An exposed patch of protein surface that mixes oily and charged side chains sets a binder an awkward problem. Covering the oily groups releases water, but covering their charged neighbors costs energy unless they receive new partners. One such patch lies on C-type lectin domain family 11 member A-like, from the fish group Clupeocephala. Every structure and binding effect described here was computed, and none was measured.

The target sequence, possibly one domain of the protein, was: LCFLGCHKGRRLGYKCYLVYNNFEDYAGASRKCLERGGRMAMPRDRKEQEALADYVKSFFHPGNWPVWLGVNDLRSEGLYLFDDGTQVSYFQWRRHFLSSQPDGGKRENCVAMSSDDGDWWDHYCDRNMNYVCEFDDRVSL

The starting minibinder was: GFVKFDRPLSPEEQQEFQQEFFYFVAQKGLSPEEARQAFEDFLRDSPGALPPEFIEKMLRLIQ

Predicted structure:
């Protein structure tokens, strides 16, 4: 059964992405996605990352705003898990000849995506940001 | 964090450094004081990478 609220979001196959333009810390954003029947976005491969990034960019352009992803290394530093507890294997960390992410070590354990280019950055988990939920038709609610 | 350099940056690299530095400041939400500290950390870790007049410009732009 498909998620019927996707008309305000972006469909990619069995997933719908929906940006929420209000500020929450990581835990709050995670809870709000769960309450709505989804999870914070968990891009699992390049195809999902590209679709998600395109949607988030179109939502905020010409602004550049970070949005929380359902990605963190809270359980063990350097081991990134999605909010559903599965391990992250595809990464879109900011790469630049002058700087790269992640760079926060044990203090920045939560991951956000920049709206203008889709790159990932680690942040303090209590920072308030916009967020994006995903709703996966294959996942029982 | 910023890459450490053991050589002077070219004028093009200096321009890219300025752009990336302020992009980093914006993305991380750094205060002017945190941004100044990050820049000073770079200068300490990369001595001689930036000419004095560029350093003065950056310090003025940070605040």
């Amino acid at each position: 059964l498909c998620f019927l609220g996707c008309h305000k979001g972006r469909r990619l196959g069995y997933k719908c992405y929906l940006v929420y333009n209000n500020f929450e810390d990581y835990a709050g954003a995670s809870r709000k996605c769960l309450e709505r029947g989804g999870r914070m976005a968990m891009p699992r491969d390049r195809k999902e990352q590209e679709a998600l990034a395109d949607y988030v960019k179109s939502f905020f352009h010409p602004g550049n705003w970070p949005v929380w992803l359902g990605v963190n290394d809270l359980r063990s530093e350097g081991l990134y898990l999605f909010d559903d507890g599965t391990q992250v294997s595809y990464f879109q960390w900011r790469r630049h000849f002058l700087s790269s992410q992640p760079d926060g070590g044990k203090r920045e354990n939560c991951v956000a995506m920049s709206s203008d280019d889709g790159d990932w950055w680690d942040h303090y988990c209590d920072r308030n940001m916009n967020y994006v939920c995903e709703f996966d038709d294959r996942v029982s609610l | 964090g910023f890459v450490k350099f053991d050589r002077p940056l070219s004028p093009e690299e200096q321009q890219e450094f300025q752009q990336e530095f302020f992009y980093f400041v914006a993305q991380k939400g750094l205060s002017p004081e945190e941004a100044r500290q990050a820049f000073e950390d770079f200068l300490r870790d990369s001595p001689g990478a930036l000419p004095p007049e560029f350093i003065e410009k950056m310090l003025r732009l940070i605040q």

The binder had 63 residues, so any higher residue number belongs to the target. Its opening loop lay along target Phe97, Leu98 and Ser99, while its first helix reached across Arg94, Trp121 and several acidic side chains. A script chose the changes, and each candidate was compared with the parent sequence, meaning the best design up to that point.

The predicted affinity of the E16D candidate came out about even with that of the parent sequence. Glu16, in the binder's first helix, had rested against target Phe97, whereas the shorter Asp16 only grazed His96 and Leu98. That contact with Phe97 apparently mattered little here, and the change was not kept.

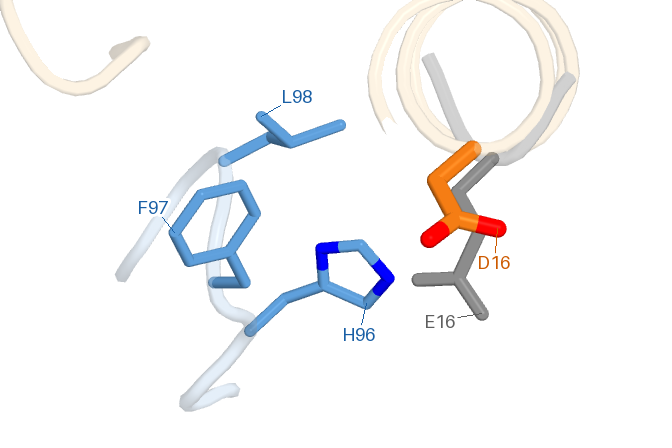
E16D beside target His96, Phe97 and Leu98, with the old side chain in gray, the new one in orange and target residues in blue. Throughout, dashed lines are the polar contacts of just the one model drawn; some don't hold up in repeat predictions, and the text doesn't count them.

After V3L, F17M, A26I and K28Q, modelled binding deteriorated sharply. Binder Val3 and Phe17 had covered target Leu98, and Ala26 had just reached Arg127. Lys28 had formed salt bridges with target Asp103, Glu108 and Asp122, which a neutral glutamine cannot do. Losing that charge was a plausible cause, but the candidate could not be placed reliably on the target, and no change was tested alone.

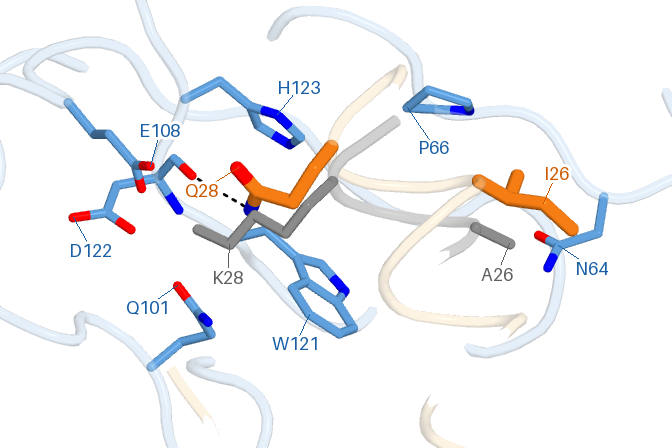
K28Q and A26I, with target residues including Gln101, Glu108, Trp121 and Asp122.

Following F5S, E13S, F17I and F24D, the complex showed severely impaired binding in the prediction. Binder Phe5, Glu13 and Phe17 had gathered around target Phe97 and Leu98, and Phe24 had leaned on Trp121. No trustworthy arrangement emerged for the candidate. Removing so much aromatic surface while adding an acid near an acidic patch probably hurt, and the parent sequence stood.

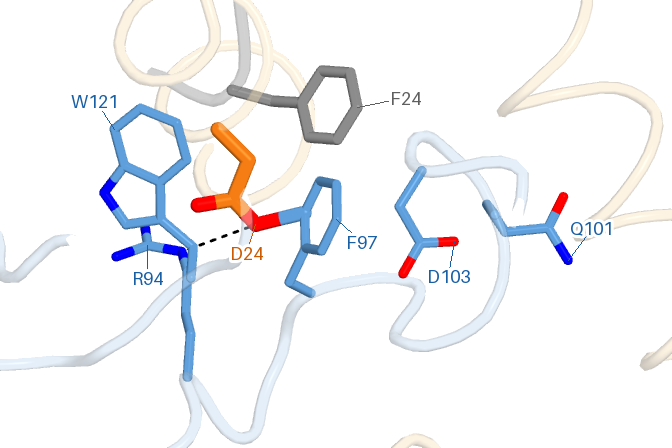
F24D among target Arg94, Phe97, Gln101, Asp103 and Trp121.

The F24Y candidate was compared with the parent sequence, and its predicted binding was judged far better. Tyr24, in the binder's first helix, preserved the ring contact with target Trp121 while also touching Asp103 and hydrogen bonding to it. Tyrosine is phenylalanine with a hydroxyl added, so it seemed well matched to a spot where an aromatic surface met a carboxylate. F24Y was carried forward.

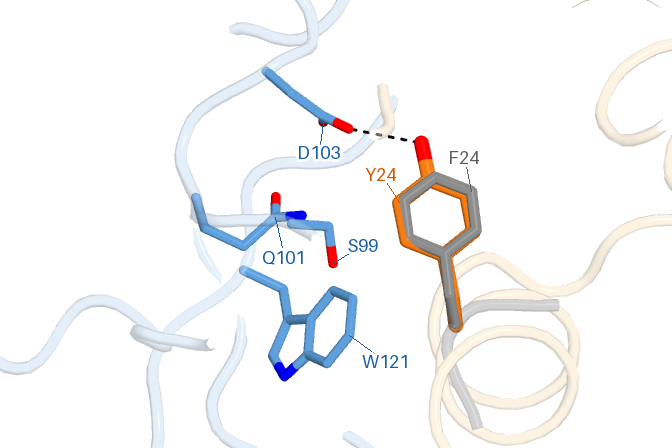
F24Y with target Ser99, Gln101, Asp103 and Trp121.

F2Q was predicted to weaken binding. Phe2, in the binder's opening loop, had lain against target Leu98 and Ser99, but Gln2 found no lasting partner. The backbone hydrogen bond between binder Val3 and target Leu98 also disappeared, despite new contacts elsewhere with Phe97 and Ser99. The ring may have helped hold the loop in register, and Phe2 stayed.

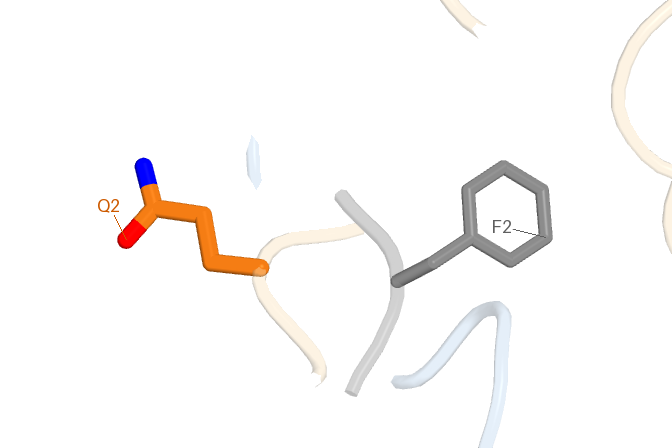
F2Q, with the old binder laid onto the new pose and no target residue near enough to draw.

The computed affinity of the Y23R candidate came out ahead. Tyr23, in the binder's first helix, had hydrogen bonded to target Asp116 and Asp117. Arg23 turned those links into salt bridges, added a hydrogen bond to Ser114 and stayed against Trp121, while binder Gln27 gained contact with Pro66 and His123. Pairing with the acids apparently outweighed the cost of approaching the target's positive Arg94. Y23R joined the parent sequence.

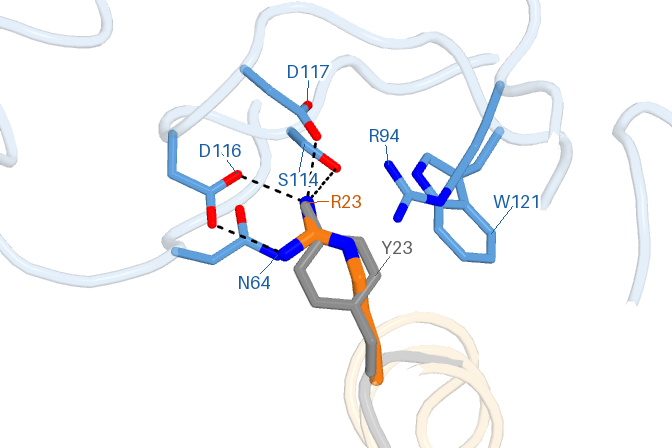
Y23R with target Asn64, Arg94, Ser114, Asp116, Asp117 and Trp121.

Predicted binding after F2R deteriorated greatly. Like glutamine before it, binder Arg2 failed to take over the ring's contacts with target Leu98 and Ser99. The backbone bond from binder Val3 to Leu98 vanished again, this time along with the one from Gly1 to target Asp103. This supported the idea that a flexible polar side chain could not seat the loop, and the change was dropped.

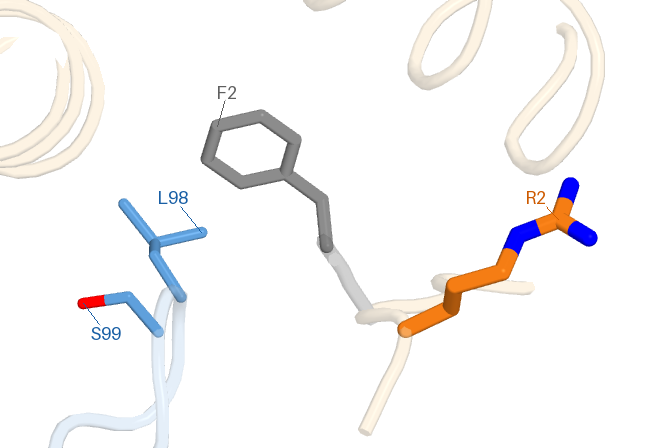
F2R beside target Leu98 and Ser99.

Following E20Q and Q27M, both in the first helix, the modelled complex showed impaired binding. The salt bridge from binder Glu20 to target Arg94 became a hydrogen bond from neutral Gln20. Met27 settled against target Pro66, Ser114 and Trp121, but gave up glutamine's side-chain hydrogen bonds to Asn64, Ser114 and His123. Either loss could have been responsible, and the pair was set aside.

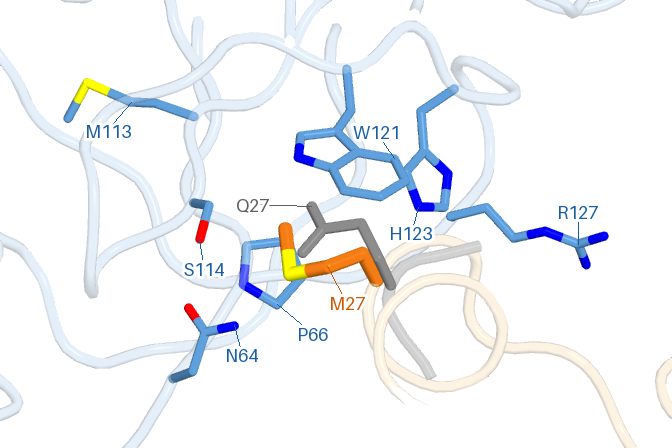
Q27M, with target residues including Asn64, Pro66, Ser114, Trp121 and His123.

A candidate with G1H, F2V, E20N and Q27L was judged far worse in predicted binding. These changes altered the loop tip that had met target Asp103 and Leu98, removed the charge facing Arg94, and took away the hydrogen-bonding amide of binder Gln27. With no dependable model of the complex, their effects could not be separated, and none was kept.

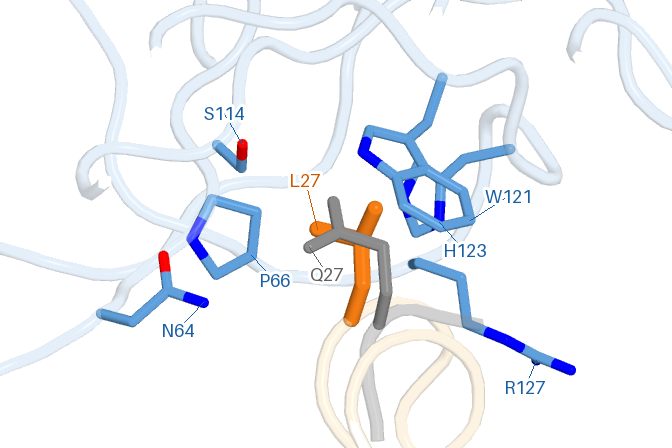
Q27L with target Asn64, Pro66, Ser114, Trp121, His123 and Arg127.

Together, F5I, E16D, A26G and Q27M were predicted to strengthen binding. Binder Ile5 maintained the contact with target Phe97, Asp16 touched Phe97 and hydrogen bonded to His96, and Gly26 gave up a faint contact with Arg127. Met27 again fitted against Pro66, Ser114 and Trp121, and binder Phe42 now reached Leu98. Since E16D alone had been neutral and Q27M had appeared in a losing pair, the gain may have depended on context, and no single change could be credited. All four were carried forward.

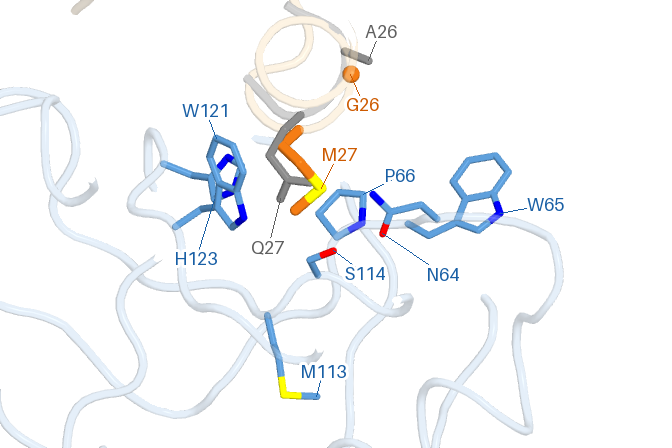
Q27M and A26G, with target residues including Pro66, Ser114, Trp121 and His123.

With F2P, R7G, D16E and M27E, expected affinity came out far behind that of the parent sequence. Binder Pro2 only brushed target Leu98, where phenylalanine had covered both it and Ser99. Glu27 hydrogen bonded to target Asn64 and Ser114 but lost methionine's contact with Pro66. Binder position 7 stayed clear of the target and position 16 kept its partners, so the missing ring and the new charge beside Trp121 were the likelier reasons this candidate was rejected.

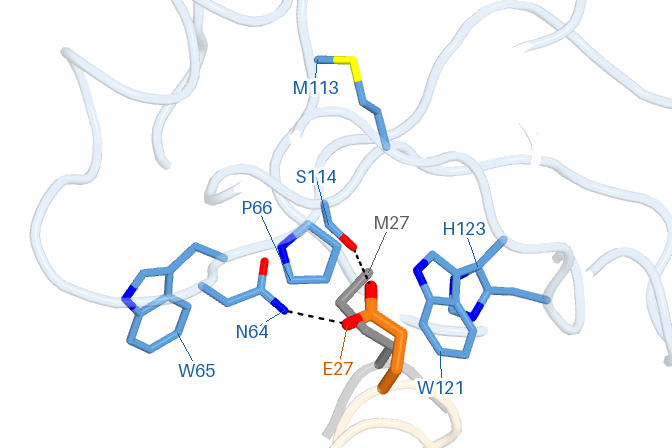
M27E, with target residues including Asn64, Pro66, Ser114 and Trp121.

Computed binding of the target after G1Y deteriorated. The backbone of binder Gly1 had hydrogen bonded to target Ser99 and Asp103, whereas Tyr1 held only Asp103. Binder Ile5 also slipped off Phe97, although Met27 gained a backbone bond to Arg127. A bulky first residue may have shifted the loop, and glycine was retained.

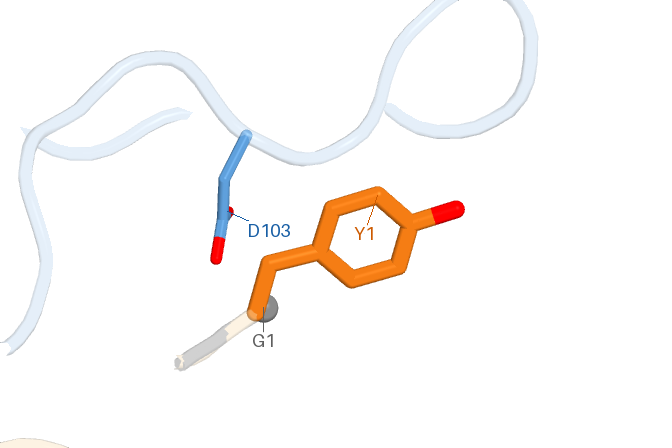
G1Y beside target Asp103.

Following D16L and M27L, the complex was predicted to bind much more weakly. Binder Leu16 still touched target Phe97 but could not reproduce aspartate's hydrogen bond to His96. Leu27 covered the same residues as methionine without the backbone bond to target His123, and binder Glu20 lost contact with Leu98. Oily contact alone seemed a poor substitute for those polar links, and neither leucine was kept.

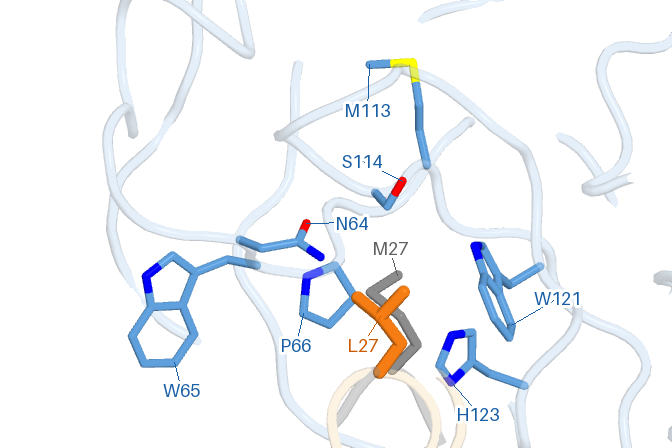
M27L, with target residues including Pro66, Ser114, Trp121 and His123.

The candidate with I5V and E20Q was set against the parent sequence, and its modelled binding was judged far worse. The smaller Val5 left target Phe97 and only skimmed Leu98. Gln20 again traded the Arg94 salt bridge for a hydrogen bond, while binder Asp16 and Arg23 lost packing contacts. E20Q had now featured in two rejected pairs, which suggested, without isolating it, that the charge mattered.

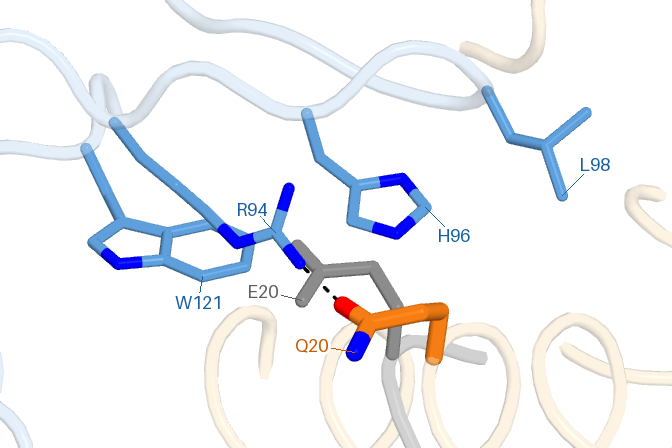
E20Q with target Arg94, His96, Leu98 and Trp121.

In the calculations, L30M and F42W together strengthened binding. Binder position 30, in a loop, made no persistent target contact as either residue. Trp42, in the second helix, lay against target Leu98 just as Phe42 had. The larger ring might have covered that leucine more fully, but the contacts did not explain the gain. Both changes entered the parent sequence.

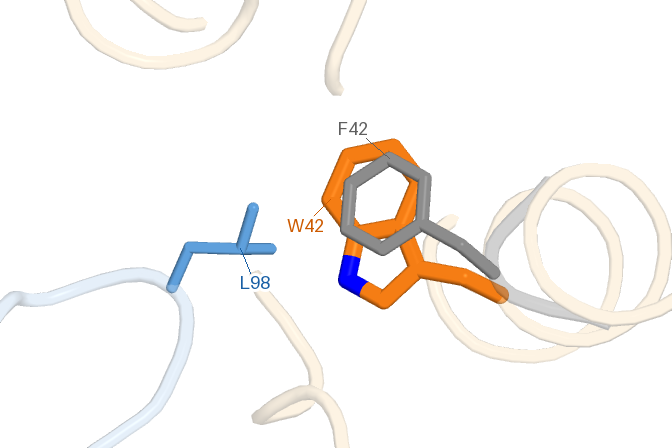
F42W beside target Leu98.

The predicted affinity of the candidate with F2V, D16W, E20T and G29E came out far behind. It lacked the binder's Phe2 ring at target Leu98, the Asp16 that bonded to His96 and the Glu20 that paired with Arg94, and it added an acid where Gly29 had grazed Arg127. Its placement was too uncertain to show which mattered most, and the parent sequence remained.

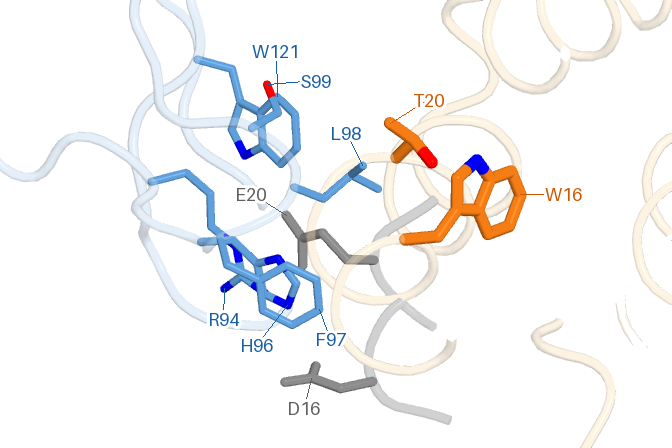
E20T and D16W, with the candidate laid onto the earlier design's pose near target Arg94, His96, Phe97 and Leu98.

After L9Y and G29W, both in binder loops, modelled binding deteriorated steeply. Leu9 had touched target Phe97, whereas Tyr9 met Leu98. Trp29 pressed against the target's Phe23 and Arg127, where glycine had made only a glancing contact with the arginine. Meanwhile, binder Asp16 lost its hold on His96 and Glu20 left Leu98. Added bulk at the edges may have disturbed the center, and the pair was discarded.

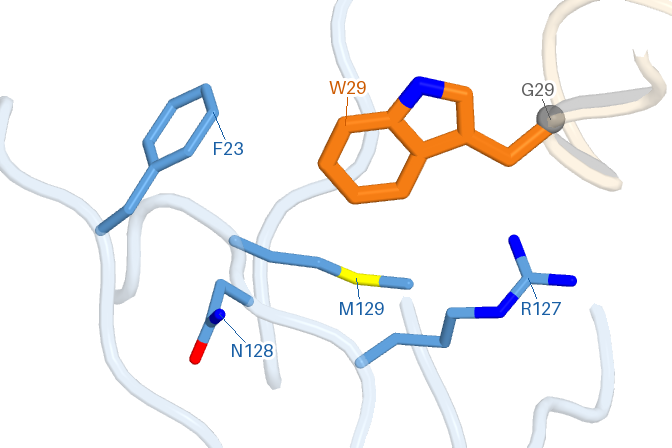
G29W with target Phe23, Arg127, Asn128 and Met129.

The best design overall carried F5I, E16D, Y23R, F24Y, A26G, Q27M, L30M and F42W. It was predicted to bind far better than the start, with a confidently modelled interface.

Its sequence was: GFVKIDRPLSPEEQQDFQQEFFRYVGMKGMSPEEARQAFEDWLRDSPGALPPEFIEKMLRLIQ

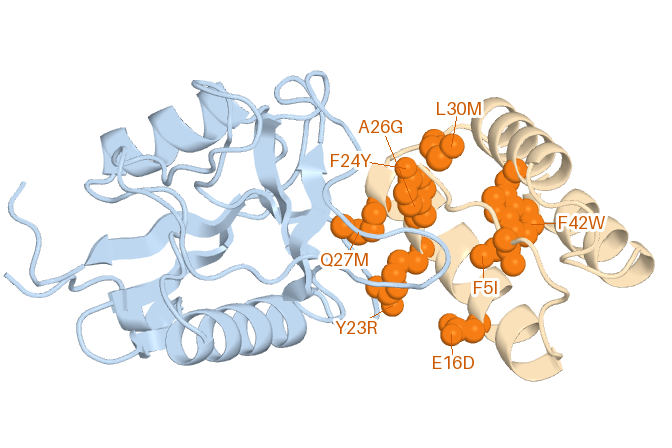
The whole final complex, with the target in pale blue, the binder in pale orange and side chains that differ from the start as orange spheres.

The predictions favored a binder that covered the target's Trp121 while giving the surrounding acids partners. The clearest evidence came from single changes: tyrosine at binder position 24, bonding to Asp103, and arginine at 23, pairing with Asp116 and Asp117. Support was less direct for binder Lys28 at the acidic cluster, Glu20 opposite Arg94, Asp16 beside His96 and Met27 against Pro66. Around target Phe97 and Leu98, the favored design offered nonpolar cover from Phe2, Val3, Leu9, Phe17 and Trp42, with a small Gly1 and the Val3 backbone fastening the loop. The predictions argued against a polar side chain at position 2 or bulk at position 1 and, more tentatively, against neutralizing Glu20 or Lys28, putting leucine at 27, or crowding the loops at 9 and 29.